A minibinder against a (S)-ureidoglycine aminohydrolase cupin domain

The binder covers a patch of β-strands and loops, rich in aromatic side chains, on a (S)-ureidoglycine aminohydrolase cupin domain-containing protein from Mesangiospermae.

Target: MASSTTESSSSSNLRIVVQKNPSESQLNELGIKSWPKWGCSPGKYQLKFDAQETCYLLRGKVKVYPKNSSDETVEFGAGDLVIIPKGLSCTWDVSVAVDKHYKFDSS

Starting binder, 88 residues: QNNSRNAKVEVRKKPNKKIKVVRIKIRDEDGNIKILKFGGKITYRIEGPILTIKQAGGTEMFIEFDKDVTIEVEYENGDIAEYRVIIQ

Predicted complex (target, then binder):
Amino acid sequence: MASSTTESSSSSNLRIVVQKNPSESQLNELGIKSWPKWGCSPGKYQLKFDAQETCYLLRGKVKVYPKNSSDETVEFGAGDLVIIPKGLSCTWDVSVAVDKHYKFDSS
Amino acid sequence: QNNSRNAKVEVRKKPNKKIKVVRIKIRDEDGNIKILKFGGKITYRIEGPILTIKQAGGTEMFIEFDKDVTIEVEYENGDIAEYRVIIQ
């Protein structure tokens, strides 16, 4: 057993959480209609998250390729509530134009 | 003199409700057109062929572009200002 000292070599703390089709009551409790908006056309975009972001996609289809040695690609789209951790660097491969509400965790 | 094409340019507003939306149109290195919409304040800078866009509060985007960037600011009163930055 003494040789089984395991130290995580991955930064699994940088995981994207996707909740598909949250209830209307959850969205109302979060107040998403008051959050600022963001959008982009299809394409690949390089992003760095210096704060945690919670967002709700009204429209879009996205594959996220993490650069920080996190898990496999993460996919999400219209109707998804997504939480992106502070410190994540990634590529967004957008196949359907994105229209979303978002907020950063300090609000 | 390259400074005017490569100068760091920031769009800043005092707290008020003048800006409705900022649209950024970019021709990337492959010739594809990217269009971004920001419903709030942003800052940006251009350093060589890299456009860096920062949203207030946390997200940075890094976009390589070939020739030009168009920035259109629509204000809540309906006025539109357009800025075009060209890199050789």
């Amino acid at each position: 057993m003494a040789s089984s000292t395991t130290e995580s070599s991955s930064s699994s703390n940088l995981r994207i959480v996707v909740q598909k089709n949250p209830s209307e009551s959850q969205l109302n409790e979060l107040g998403i209609k008051s959050w600022p908006k963001w959008g982009c056309s299809p394409g690949k975009y390089q992003l760095k998250f210096d704060a945690q972001e919670t967002c709700y996609l009204l429209r879009g289809k996205v594959k996220v390729y993490p650069k920080n040695s996190s898990d496999e690609t993460v996919e999400f789209g219209a109707g998804d509530l997504v939480i992106i951790p502070k410190g994540l660097s990634c590529t967004w491969d957008v196949s359907v134009a994105v229209d979303k509400h978002y907020k950063f965790d300090s609000s | 003199q390259n400074n005017s094409r490569n100068a760091k340019v920031e769009v800043r507003k005092k707290p008020n409700k003048k800006i409705k939306v900022v649209r950024i149109k970019i021709r990337d290195e492959d010739g594809n057109i990217k269009i971004l919409k920001f419903g709030g304040k942003i800052t940006y800078r251009i350093e060589g062929p890299i456009l860096t866009i920062k949203q207030a509060g946390g997200t940075e985007m890094f976009i390589e572009f070939d020739k030009d960037v168009t920035i259109e600011v629509e204000y809540e009163n309906g006025d539109i200002a357009e800025y075009r930055v060209i890199i050789q």

At the outset, the binder's third strand pairs with the target backbone from K37 to S41, and its sixth with the stretch from Q46 to D50. Binder Q55 reaches target Y102 and F104. All structures and effects on binding are computed, and none has been tested experimentally. Edits always refer to the binder.

1. The complex with Q55F and A56P is likely tighter than with the starting design. F55 trades glutamine's hydrogen bond to target Y102 for aromatic contact with W38, Y102 and F104, while P56, like the alanine, only grazes F104. The added burial may outweigh the hydrogen bonds lost from binder G58 and T59, though neither edit is tested alone. This becomes the current lead.

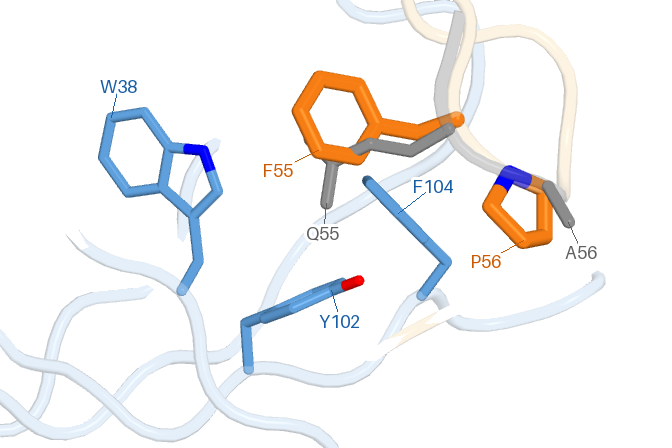
Q55F and A56P beside target W38, Y102 and F104, with old side chains gray, new ones orange and target residues blue. Only one of the repeated predictions is pictured each time, with dashes for its possible hydrogen bonds; the discussion ignores those that don't recur across predictions.

2. The F38L and G40K variant is predicted to lose a great deal of affinity. L38 still meets target W38, but K40 gives up glycine's light contact with target P36, K37 and Y102, and binder G39 loses its backbone bond to target K37. Perhaps the loop needs glycine's flexibility, although the smaller side chain at 38 could also contribute.

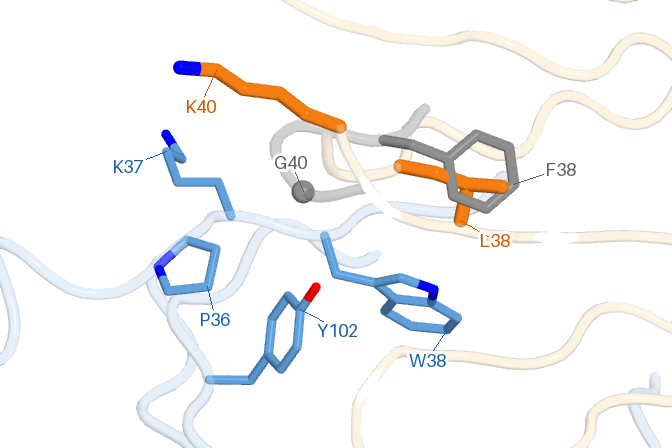
F38L and G40K with target P36, K37, W38 and Y102.

3. With G58F and E60Y, modeled binding comes out much weaker than for the current lead. The new rings find target A51 and D50, respectively, and Y60 keeps the backbone bond to target K48. However, binder F55 loses target F104, suggesting that the extra bulk displaces a more useful contact.

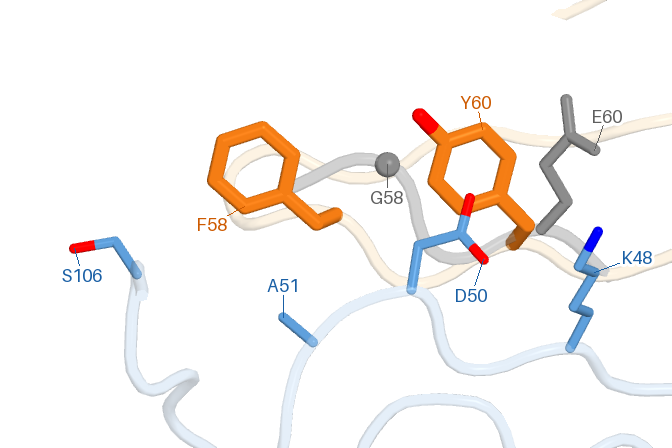
G58F and E60Y with target K48, D50, A51 and S106.

4. Together, L36A and F62Y are expected to compromise affinity. Y62 reproduces phenylalanine's contacts with target Q46 and K48. Alanine, though, cannot cover target C40 and Y45 as leucine does, and binder K34 also leaves Y45. The lost hydrophobic contact is the likelier cause.

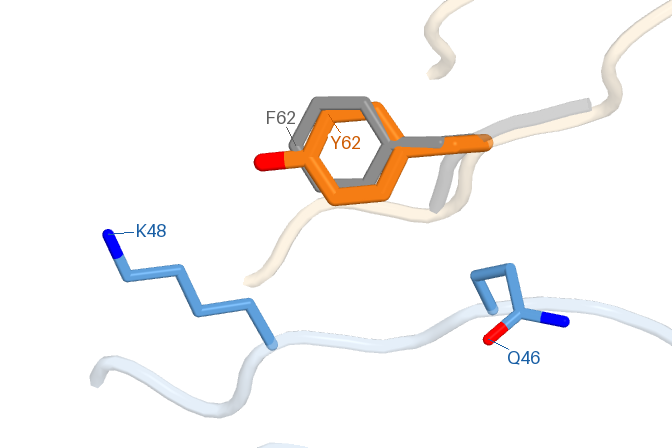
F62Y with target Q46 and K48.

5. With F55M and F62L applied, binding is presumably reduced. M55 keeps target W38 but no longer reaches Y102 or F104. L62 holds its backbone bond to target Q46 while losing the ring's contact with Q46 and K48. Both edits shrink the interface, and either could be responsible.

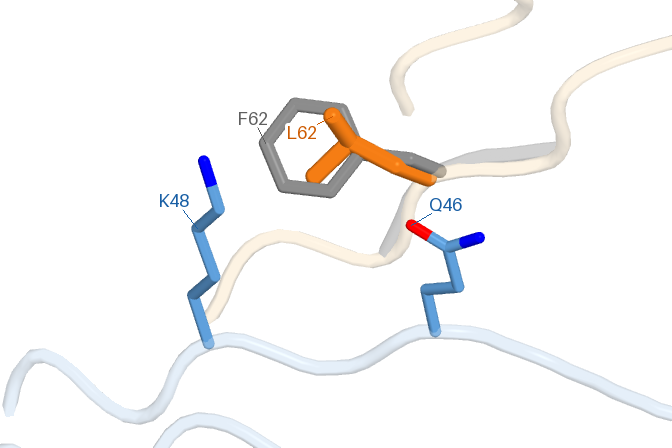
F62L with target Q46 and K48.

6. The complex with P49N and T52Y is likely about as tight as with the current lead. Neither position touches the target consistently, before or after, which probably explains the indifference. The edits are not kept.

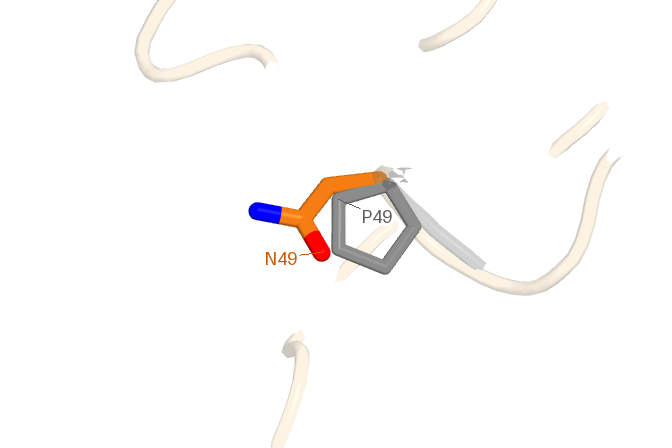
P49N, with no target residue close enough to be drawn.

7. The E60R and M61E variant loses much of its predicted affinity. R60 adds a salt bridge to target D50, but E61 abandons methionine's contact with target W38 and puts a carboxylate against Y45 and L47. Burying charge in this hydrophobic spot plausibly costs more than the bridge returns.

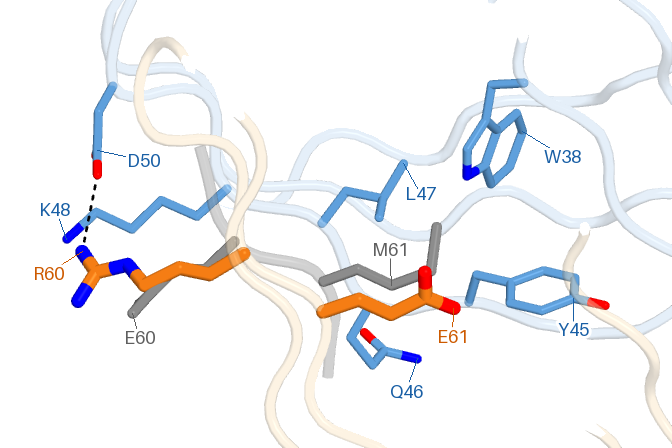
E60R and M61E with target W38, Y45, Q46, L47, K48 and D50.

8. With K34N and M61F, computed binding comes out weaker. N34 replaces lysine's packing against target Y45 with hydrogen bonds to Y45 and the P42 backbone. F61 meets the same target residues as methionine, W38, Y45 and L47, while binder E60 now lies near the like-charged target D50. A rigid ring may fit less comfortably, but the contacts do not settle the cause.

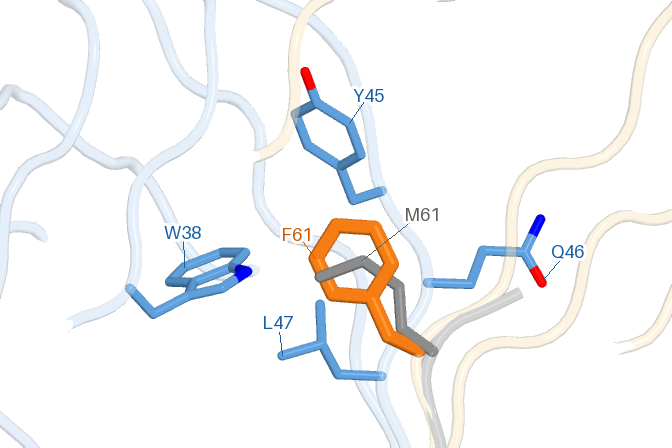
M61F with target W38, Y45, Q46 and L47.

9. L36Y and F55Y are predicted to compromise affinity severely. Y36 keeps target Y45 but loses C40, and binder K34 slips off Y45. Y55 hydrogen-bonds to target W38 and lies against it, giving up Y102 and F104. As in round 5, leaving that aromatic pair accompanies a loss, though the hydroxyl at 36 may also be unwelcome.

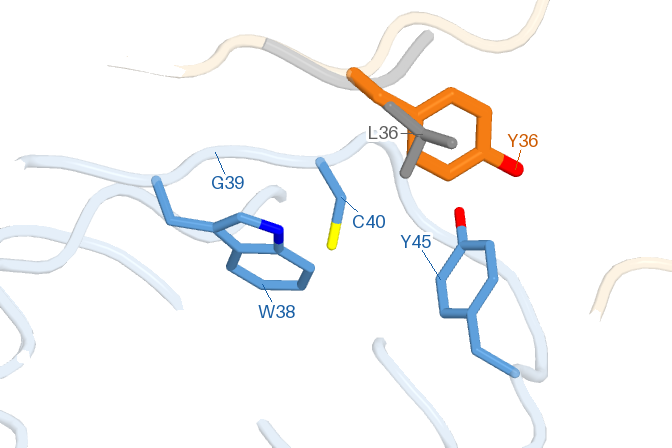
L36Y with target W38, G39, C40 and Y45.

10. With R27I and F55E applied, binding is presumably enhanced. Position 27 has no stable target contact either way. E55 lets go of target W38 but stays against Y102 and F104 and hydrogen-bonds to Y102. The binder backbone also gains bonds, from G40 to target Y102 and from G58 to target D50 and A51. Glutamate probably lets these loops seat better, although an indirect effect of I27 cannot be excluded. Both edits enter the current lead.

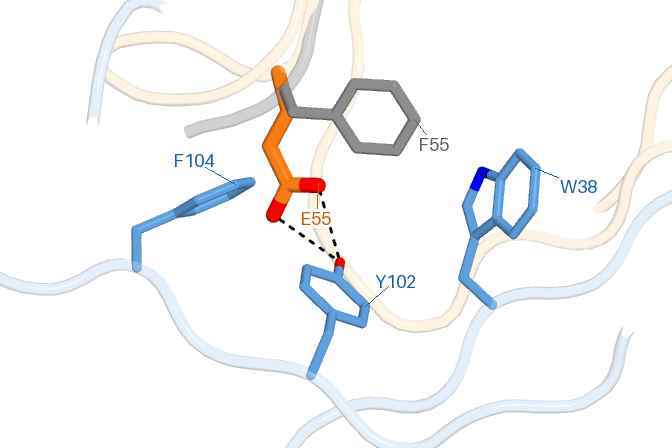
F55E with target W38, Y102 and F104.

11. The complex with I33L and T59V is likely no different in strength from the current lead. Residue 33 only brushes target S41 in either form. V59, similar in shape to threonine, keeps target L47, F49 and F104 but cannot hydrogen-bond to E53, so that bond seems dispensable. The lead is unchanged.

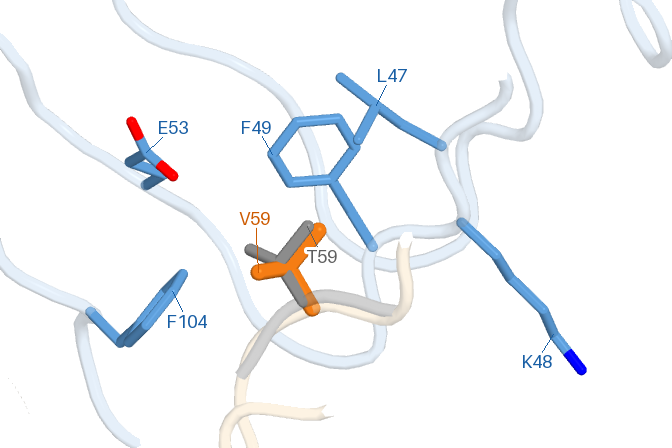
T59V with target L47, K48, F49, E53 and F104.

12. The L36M and E60R variant is expected to keep its affinity. M36 holds target Y45 without C40, and binder K34 gains a bond to the target K44 backbone. R60 swaps repulsion from target D50 for a salt bridge, but lies against the positive K48, so the effects may cancel. This points to M61E as the main liability in round 7. Neither edit is adopted.

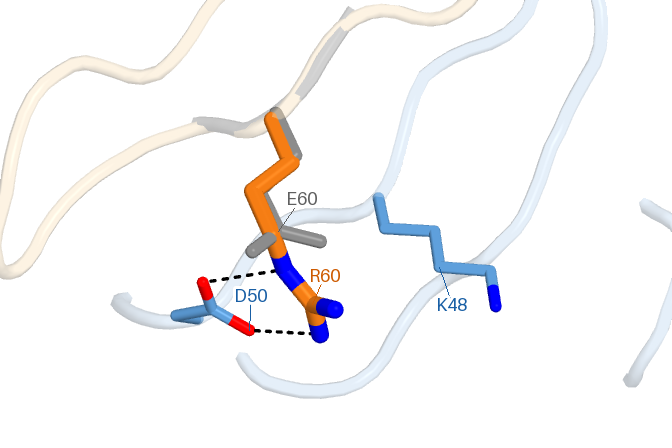
E60R with target K48 and D50.

13. With I33V and L36F, predicted binding comes out about equal to the current lead. V33 remains marginal at target S41, and F36 covers target C40 and Y45 as leucine does. A ring evidently fits here, so bulk alone is unlikely to explain round 9. The lead stands.

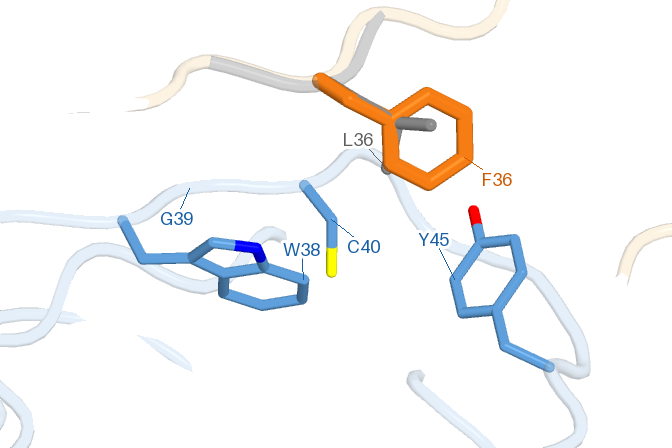
L36F with target W38, G39, C40 and Y45.

14. In the models, I33F and E55L sharply compromise affinity. F33 still just skims target S41. L55 shifts from target Y102 and F104 to W38, and although binder P56 now meets F104, the backbone bonds gained in round 10 disappear. Position 55 is the stronger suspect, and hydrophobicity alone appears insufficient there.

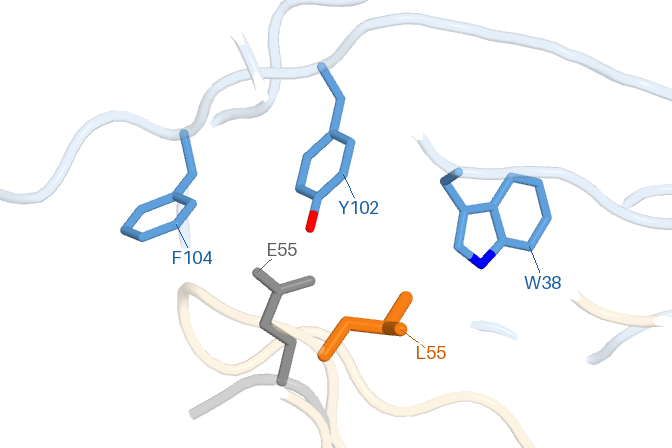
E55L with target W38, Y102 and F104.

15. With G58L and I63T applied, binding is presumably greatly reduced. L58 reaches target F104 but forfeits glycine's backbone bonds to D50 and A51, and binder G40 loses target Y102. T63 retains little of isoleucine's contact with target Y45. Alongside round 3, this suggests that bulk at 58 is disruptive, though both rounds include another edit.

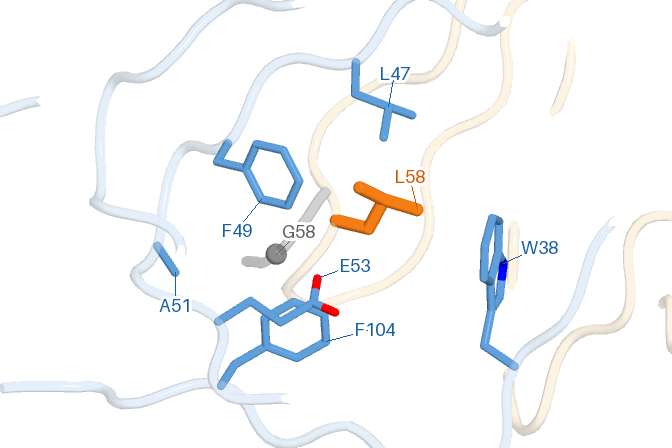
G58L with target W38, L47, F49, A51, E53 and F104.

16. The complex with L36M and K37N is likely as tight as with the current lead. M36 again keeps target Y45 and loses C40, with binder K34 bonding to the target K44 backbone. N37 preserves lysine's bond to target G39, as expected for a contact made through the backbone. Neither edit is carried forward.

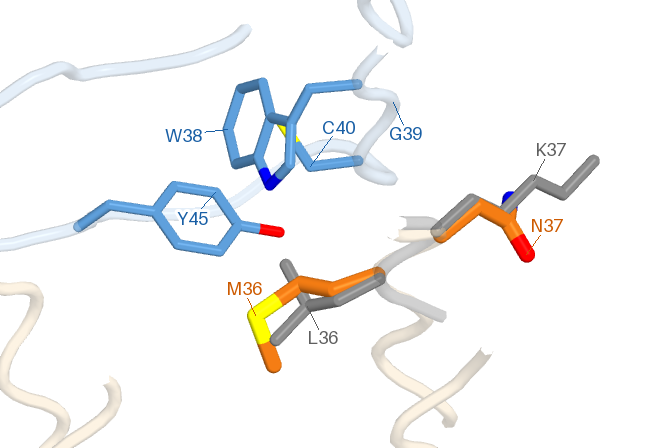
L36M and K37N with target W38, G39, C40 and Y45.

The best design is that of round 10, which differs from the start by R27I, Q55E and A56P. Its interface is modeled with confidence, and its predicted binding is far stronger than the starting design's.

Final binder: QNNSRNAKVEVRKKPNKKIKVVRIKIIDEDGNIKILKFGGKITYRIEGPILTIKEPGGTEMFIEFDKDVTIEVEYENGDIAEYRVIIQ

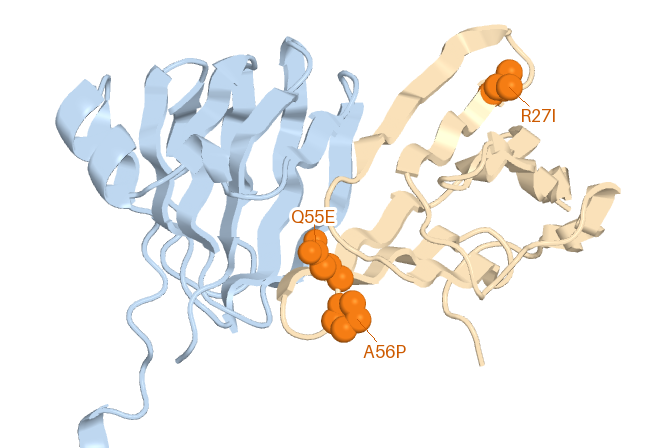
The final complex, with the target pale blue, the binder pale orange and side chains that differ from the start as orange spheres.

The predictions favor a binder that pairs its backbone with both target strands, through binder positions 35, 37 and 39 on one side and 58, 60 and 62 on the other, with glycine left at 40 and 58. Position 55 should reach target Y102 and F104. Glutamate, which also hydrogen-bonds to Y102, appears in the best design, whereas variants that settle on W38 alone fare poorly.

Around target W38, Y45 and L47, the models prefer hydrophobic side chains on the binder: leucine, methionine or phenylalanine at 36, phenylalanine at 38, methionine at 61 and isoleucine at 63. Phenylalanine at 62 covers target Q46, and threonine or valine at 59 suits target F49 and F104. Position 60 tolerates either charge. Since the edits come in pairs, individual blame is tentative, but the changes to avoid are charge at 61, bulk in place of those glycines, and trimming the side chains that cover target Y45.